A glycine in a helix near the N-terminus leaves an opening in the target's surface, where a binder's side chain can come close to the backbone. The target is a bacterial DinB-like domain-containing protein, and the largely helical site mixes small and nonpolar residues with histidines and charged side chains.

Target sequence: MPRDVGLLHDQLHRAFTGPAWHGPSVRAVLAGVSATTAAAHPIAGGHSIWEIAKHIAAWKAFVRRRIEGEPIESVAADDDWPAVGEASDAAWTDALADLESAHEKLLATVAGLDAGRLAAPLASEPGTTETVYTTVLGIVQHDLYHAGQMAVLKRAAGSGDDR

Starting nanobody (VHH): EVQLVESGGGLVQTGGSLRLSCTASGSISIFFVMGWYRQVPGTQYELVAGIFKSGNKVYEDSVKGRFTISRDNAKNTLYLQMNSLKPEDTGMYYCAGYDRELLEASWGQGTQVTVSS

Folding the sequences together gives this model.
Amino acid sequence: MPRDVGLLHDQLHRAFTGPAWHGPSVRAVLAGVSATTAAAHPIAGGHSIWEIAKHIAAWKAFVRRRIEGEPIESVAADDDWPAVGEASDAAWTDALADLESAHEKLLATVAGLDAGRLAAPLASEPGTTETVYTTVLGIVQHDLYHAGQMAVLKRAAGSGDDR
Amino acid sequence: EVQLVESGGGLVQTGGSLRLSCTASGSISIFFVMGWYRQVPGTQYELVAGIFKSGNKVYEDSVKGRFTISRDNAKNTLYLQMNSLKPEDTGMYYCAGYDRELLEASWGQGTQVTVSS
């Protein structure tokens, strides 16, 4: 019985959909964020909420592809931090839909994992060592790290958000 | 433990269609997500399509627009309609369902799909 895989799946679900153990989940922090707020750069030299949302989606896709056998050992900067093109309401709606889709695909892939693979190595950045387990848990951490970051940006953008 | 049995695989020519069925020994409404997974020799399993309890559906990019996942809760059956089949769709196709309450997945034994050029 692959209970370890089920526990990882549960943590992925909680970090994105909620409830997260601490702080807002990704979905909770993005609730009510307008395209204007998402595109803003309220901290000089920092990323916008929109850029972070695309970054999260990209890494969910990279992790899923690595799990499925692609030998992606490094990620180019433009793939790591995809550019925000048109900053319209429609483009923001599409970005949120892409994020949801990337998350759901990763959940479905993890639901199908063989528990025997958890210790198996995966492609990772040069000089690092990752397994299926550390990679999936890493995405859980990545979601919550960036959810905290986006919560700060949301307040900084002056959207009237005081929660 | 719910048992899953796939059917509907076979040999088909490029451009053809197949409909896979996955019949469960109990209610499929217990699954948070059900999906079709395929394995091509020498590779890992890949997700083909998934359907969540919410009704949301996901598809691997290479099958989007050609394959349709669906379910019939009354018949405890999951389906995969596969149209415009290509040789690269060849593989063993597995049905699986994940139960979040039990933190475990149920798997079928697989059905072979072979697409000739």

Numbering is sequential along each chain and follows no antibody scheme. Every structure here, and every rise, fall or lack of change in binding, is computed rather than measured. Each trial mutates the reference, meaning the best design so far, and is compared with it.

## Trial 1: Y98F

What does Y98F, in CDR3, do to the starting design?

Result: Computed binding goes up, and this variant becomes the reference. The ring loses its hydrogen bond to the backbone of target G6 but still packs on target G6, H9 and A111, while binder R100 gains contact with target H9. In this setting, packing may matter more than the hydroxyl.

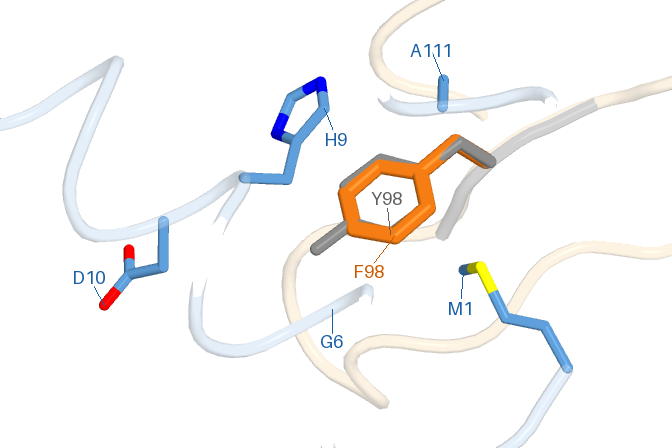
Y98F is shown with the old side chain in gray, the new one in orange, and target residues including G6, H9 and A111 in blue. Each close-up shows one of several predicted models, with close polar atoms joined by dashes; the text goes by what most predictions agree on, which may be fewer bonds.

## Trial 2: F32Y

How does the design respond to F32Y in CDR1?

Result: The mutation is predicted to be neutral and is not kept. Tyrosine preserves the packing on target H9, H13 and L107 and adds a hydrogen bond to H13, but binder R100 loses contact with target H9. The gain and loss may cancel.

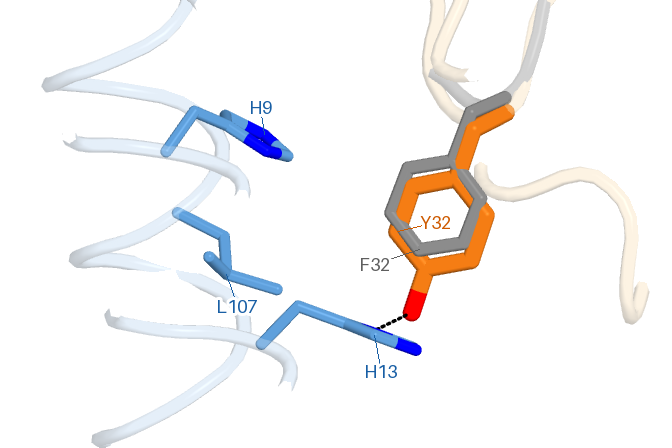
F32Y is shown beside target H9, H13 and L107.

## Trial 3: L103Y

What follows when L103Y places an aromatic ring in CDR3?

Result: Computed binding goes down, so L103 stays. Leucine lies against target G6, L7 and D10, and tyrosine keeps these neighbors while also reaching target R3. The contacts do not explain the decline, but they show that touching more residues need not help.

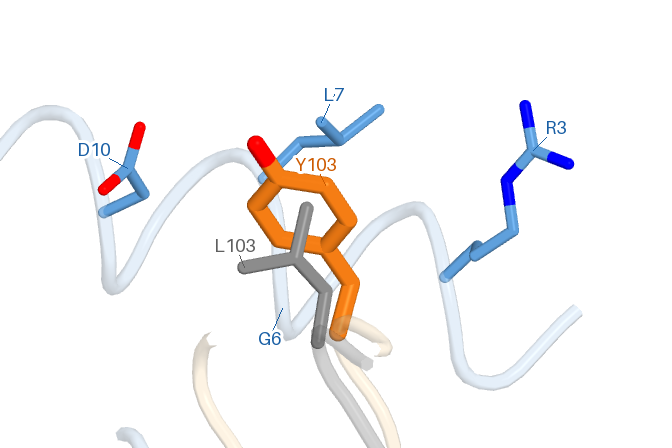
L103Y appears with target R3, G6, L7 and D10.

## Trial 4: F32L

What is the effect of F32L in CDR1?

Result: It is predicted to be strongly deleterious and is discarded. F32 rests on target H9, H13 and L107, whereas the leucine variant cannot be placed on the target with confidence. Since tyrosine is tolerated, a flat aromatic ring probably suits the two histidines better than a branched chain.

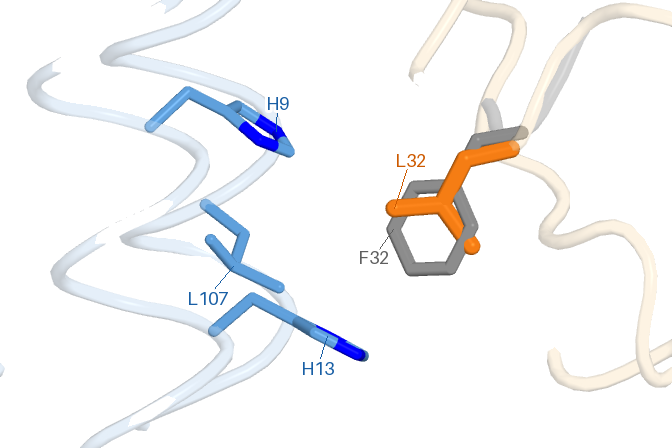
F32L is drawn with target H9, H13 and L107.

## Trial 5: V58H, F98Y, L103I

How does V58H in CDR2 combine with F98Y and L103I in CDR3?

Result: Computed binding goes down sharply, and the reference stands. There, V58 packs on target E104 and K105, F98 on target G6, H9 and A111, and L103 on target G6, L7 and D10. The variant has no reliable pose. A bulkier polar ring at 58 or altered branching at 103 could disturb the fit, but no mutation is isolated.

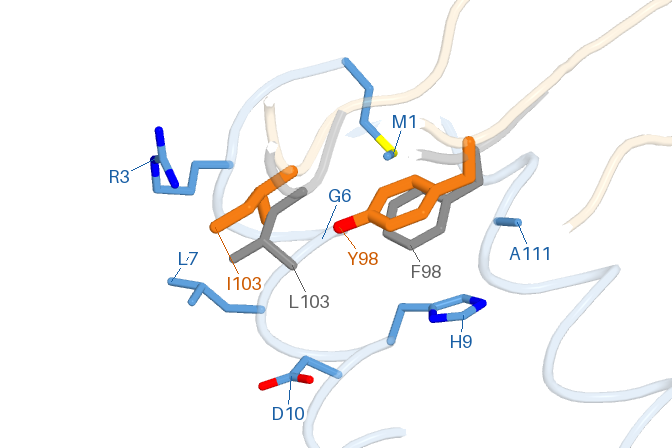
F98Y and L103I are laid onto the earlier pose near target G6, L7, H9 and D10.

## Trial 6: Y59R, F98Y, L103I

What happens when Y59R in CDR2 accompanies F98Y and L103I?

Result: The combination is predicted to be strongly deleterious and is dropped. No trustworthy complex emerges. Binder Y59 hydrogen-bonds to target K105 through its backbone, which arginine could also do, although it would bring positive charge near that lysine. The CDR3 mutations shared with trial 5 could equally be responsible.

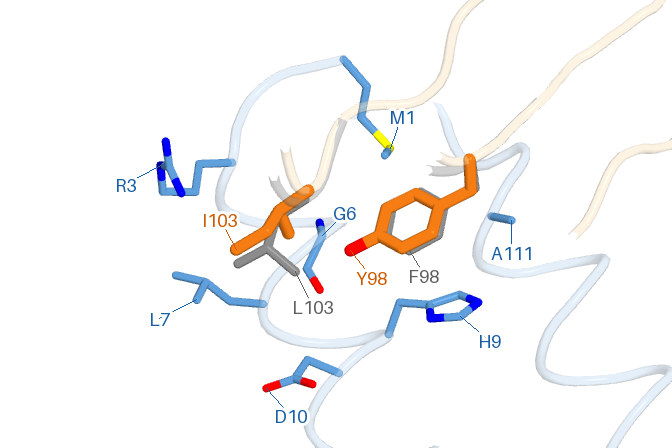
L103I and F98Y are overlaid on the earlier pose beside target G6, L7, D10 and A111.

## Trial 7: F98I

How does the CDR3 mutation F98I fare?

Result: Computed binding goes down steeply, so F98 remains. Its ring spans target G6, H9 and A111, while the isoleucine variant finds no dependable placement. A shorter, branched side chain probably cannot cover the shallow surface that glycine and alanine offer.

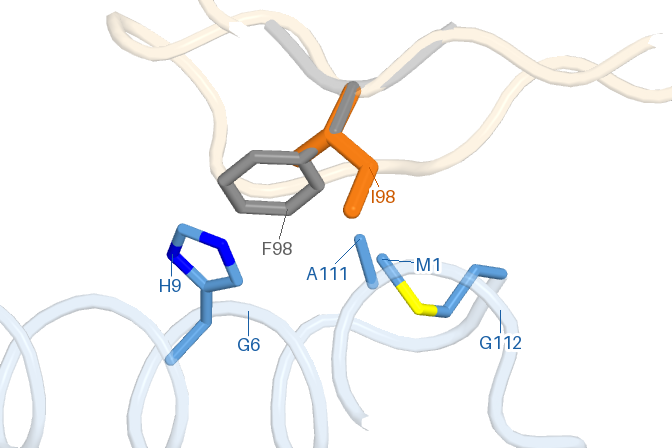
F98I is set on the earlier pose with target G6, H9 and A111.

## Trial 8: V58I, F98Y, R100L

What comes of joining V58I in CDR2 with F98Y and R100L in CDR3?

Result: Together they are predicted to be highly deleterious, and none is kept. In the reference, R100 forms a salt bridge with target D10 and packs on target H9 and H13, despite the like charge of target R14 nearby. Leucine cannot form that bridge. This is a plausible cost, but the pose is uncertain and positions 58 and 98 change too.

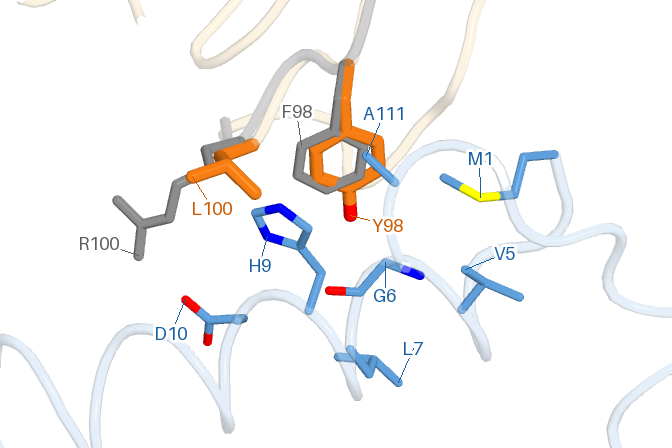
F98Y and R100L are placed on the earlier pose near target G6, H9 and D10.

## Trial 9: V33Y

What does V33Y do in CDR1?

Result: Computed binding goes down by a wide margin, and the mutation is rejected. Valine only grazes target H9, A108 and A111, and the tyrosine variant gives no convincing complex. Any spare room here is probably too small for a large ring with a polar tip.

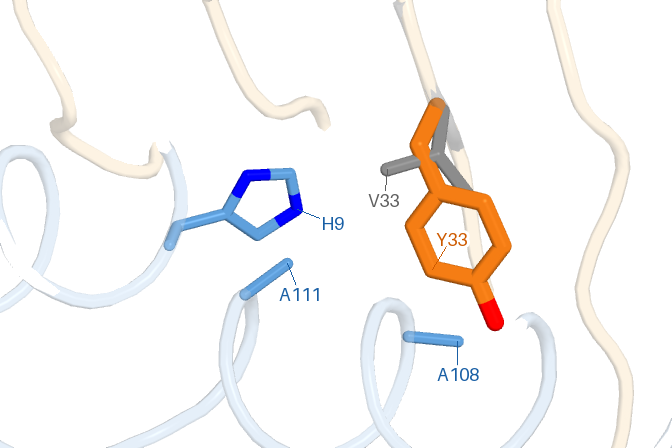
V33Y is superimposed on the earlier pose with target H9, A108 and A111.

## Trial 10: N56R, L103V, E104D

How do N56R in CDR2 and L103V and E104D in CDR3 affect the nanobody?

Result: They are predicted to be strongly deleterious as a set, leaving the reference unchanged. N56 packs on and hydrogen-bonds to target E104, whereas the binder's own E104 merely brushes target M1. Arginine might be too long to replace the asparagine, and valine may fall short of target G6, L7 and D10. With no secure pose, the cause stays open.

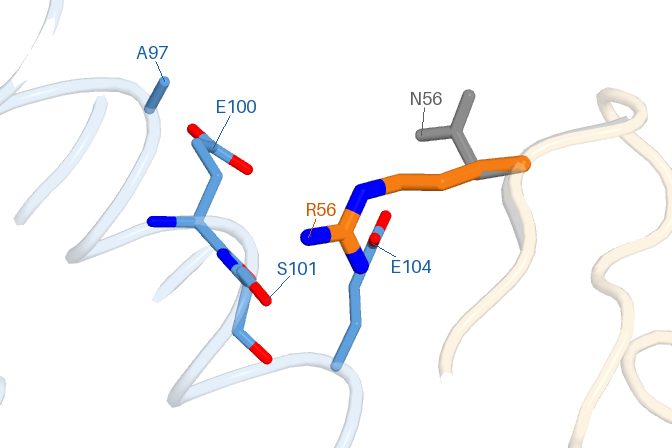
N56R is laid onto the earlier pose beside target E100, S101 and E104.

## Trial 11: F98H

What happens with F98H in CDR3?

Result: Computed binding goes down markedly, and F98 is retained. The variant cannot be positioned reliably, so the fate of the packing on target G6, H9 and A111 is unknown. Histidine is aromatic but smaller and more polar, which suggests that this patch prefers a six-membered carbon ring.

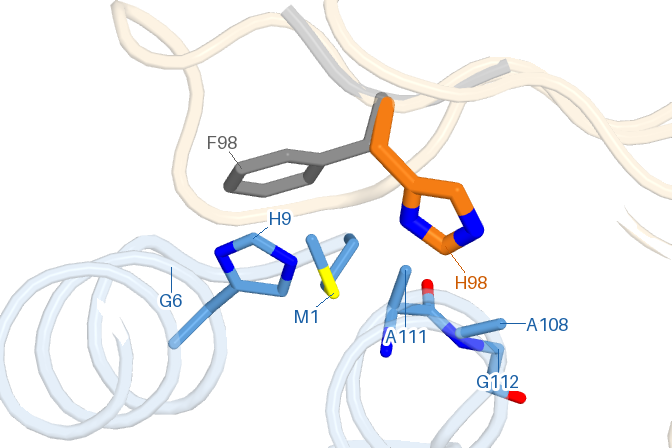
F98H is overlaid on the earlier pose with target G6, H9 and A111.

## Trial 12: F52L

How does F52L in CDR2 compare with the reference?

Result: This mutation is predicted to be highly deleterious and is set aside. F52 lies against target E104 and L107, and the leucine variant lacks a credible binding geometry. Hydrophobicity alone seems insufficient, perhaps because only the broader ring covers both the target's leucine and the carbon stem of its glutamate.

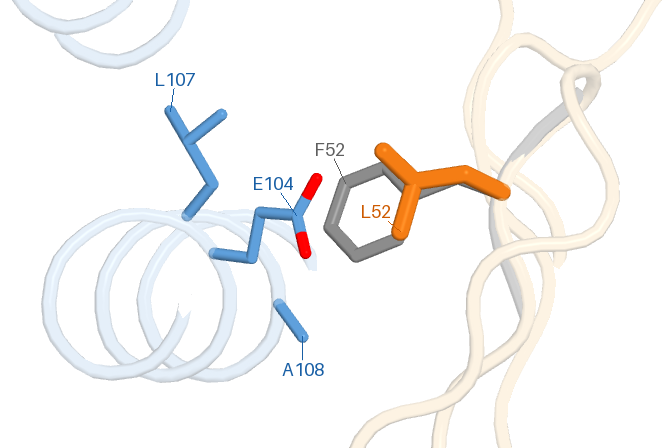
F52L is set on the earlier pose near target E104, L107 and A108.

## Trial 13: F32Y, V33L, A105L

What is the joint effect of F32Y and V33L in CDR1 and A105L in CDR3?

Result: The combination is predicted to be beneficial, and all three mutations enter the reference. Where V33 and A105 hardly reach the target, L33 packs on target A108 and L105 on target A111. Y32 keeps target H9 and H13 as neighbors and hydrogen-bonds to H13, but leaves target L107.

Elsewhere, binder L47 loses its backbone hydrogen bond to target E68, F98 loses contact with target A111, and R100 with target H9. Leucines filling the space over small alanines may outweigh these losses. F32Y alone is neutral in trial 2, but no single mutation can be credited here.

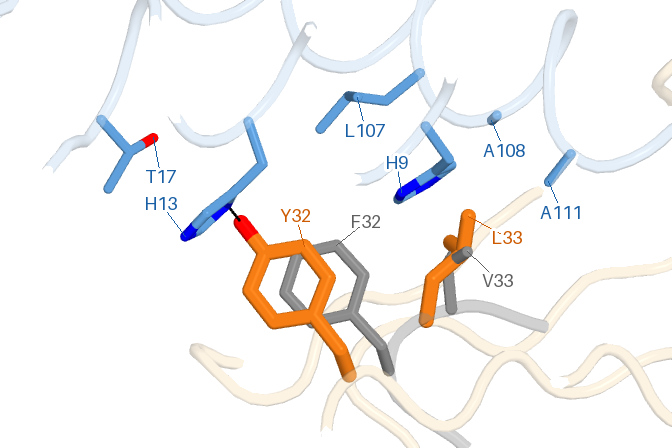
F32Y and V33L are shown with target H9, H13, L107, A108 and A111.

## Trial 14: Y32F, Y59G, L103F

What follows from Y32F, Y59G and L103F, one in each CDR?

Result: Computed binding goes down sharply, so none is carried forward. The variant's placement is unresolved. F32 lacks the hydroxyl that bonds to target H13, glycine may loosen the backbone that bonds to target K105, and F103 adds bulk where leucine meets target D10. Their effects cannot be separated.

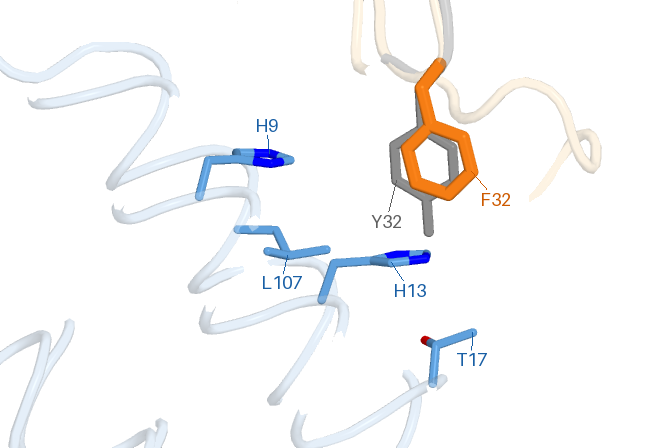
Y32F is placed on the earlier pose beside target H9, H13 and L107.

## Trial 15: F52I, R100D, L103G

How does the design fare with F52I in CDR2 plus R100D and L103G in CDR3?

Result: The set is predicted to be deleterious and is not adopted. I52 still touches target E104 but no longer target L107. D100 stays against target H13 but loses the salt bridge to target D10, whose charge it now shares, and G103 makes almost no contact.

Binder Y32 and L33 gain contact with target L107, and Y37 with target A111. However, Y32 loses its packing on target H9 and its hydrogen bond to H13, and F98 leaves target G6. The interface appears to shift away from the target's N-terminal helix without enough compensation.

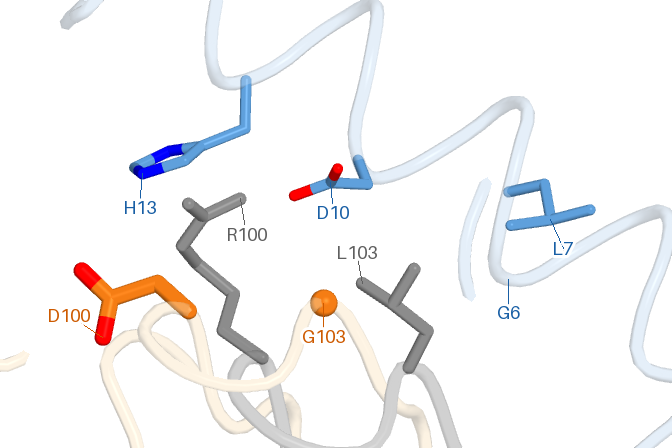
R100D and L103G appear with target G6, L7, D10 and H13.

## Trial 16: F98Y

What does F98Y in CDR3 do on its own in the current reference?

Result: Computed binding goes up, and Y98 joins the reference. The ring still packs on target G6 and H9, and the hydrogen bond to the G6 backbone returns. Trial 1 favors the opposite swap, so the preference depends on the surrounding sequence. Possibly, with L105 now covering target A111, the ring sits where its hydroxyl is more useful.

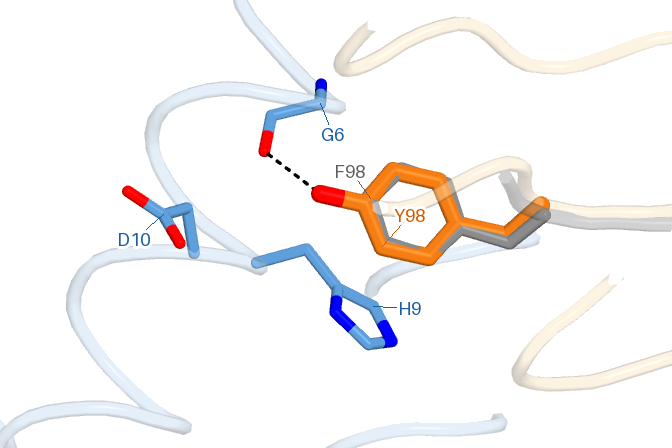
F98Y is drawn beside target G6, H9 and D10.

## Trial 17: N56Y

What is the outcome of N56Y in CDR2?

Result: It is predicted to be strongly deleterious, so N56 stays. Asparagine packs on and hydrogen-bonds to target E104, while the tyrosine variant yields no reliable complex. A compact polar side chain seems to fit best, which is also consistent with the arginine variant in trial 10.

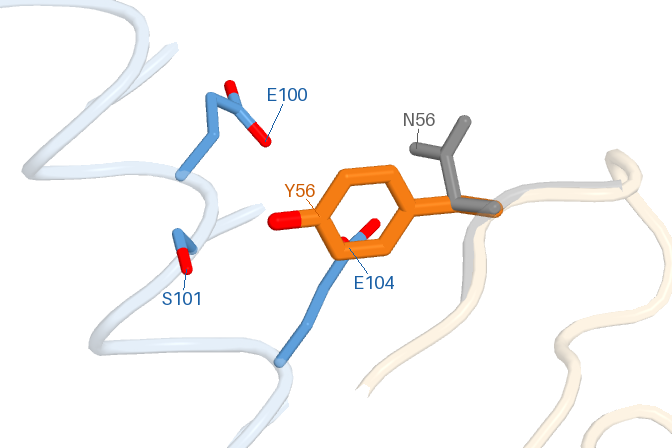
N56Y is overlaid on the earlier pose with target E100, S101 and E104.

## Trial 18: F52R, Y59Q, Y98F

How do F52R and Y59Q in CDR2 act together with Y98F in CDR3?

Result: Computed binding goes down steeply, and the reference holds. Arginine puts a charge where F52 meets target E104 and the nonpolar L107, and Y98F removes the hydroxyl that bonds to target G6. Q59 could in principle keep the backbone bond to target K105. The pose is too uncertain to show which change matters.

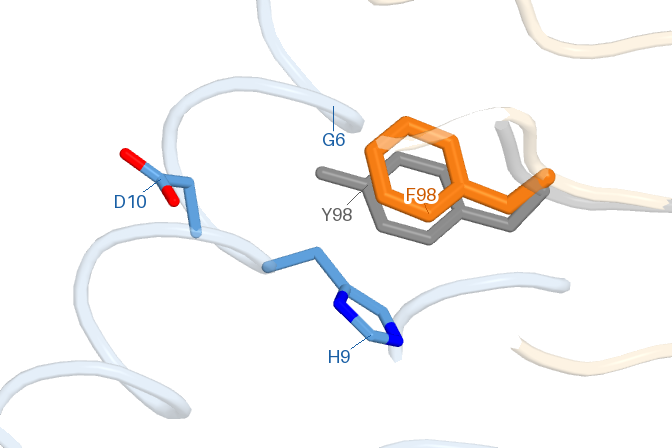
Y98F is laid onto the earlier pose near target G6, H9 and D10.

## The resulting design

The best design overall is the reference from trial 16. It differs from the start by F32Y, V33L and A105L, with position 98 back at tyrosine. Its computed binding is far better than that of the start, and its interface is predicted with confidence.

Final sequence: EVQLVESGGGLVQTGGSLRLSCTASGSISIFYLMGWYRQVPGTQYELVAGIFKSGNKVYEDSVKGRFTISRDNAKNTLYLQMNSLKPEDTGMYYCAGYDRELLELSWGQGTQVTVSS

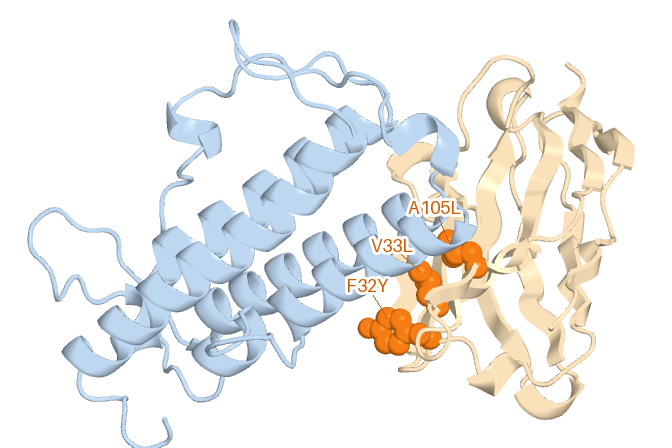
The whole final complex shows the target in pale blue and the binder in pale orange, with side chains that differ from the start as orange spheres.

## What this target wants

The predictions favor aromatic rings at three binder positions: Y32 against target H9 and H13, F52 against target E104 and L107, and Y98 against target G6 and H9. Hydroxyls at 32 and 98 add hydrogen bonds, but these do not help in every background. Leucines at 33 and 105, introduced together with Y32, cover the small target residues A108 and A111, and L105 also reaches target V5.

Around this core, the favored design keeps a compact N56 bonded to target E104, a positive R100 paired with target D10, and modest nonpolar side chains at V58 and L103. Target K105 engages the Y59 backbone and forms a salt bridge with binder D61. Framework residues Y37, Q44, L47 and W107 also make contact, although neither they nor D61 are varied.

The predictions argue against leucine at 32 or 52, isoleucine or histidine at 98, and tyrosine at 33, 56 or 103. Replacing V58, Y59 or R100 also accompanies lower computed binding, but only in combinations, so those warnings are less certain.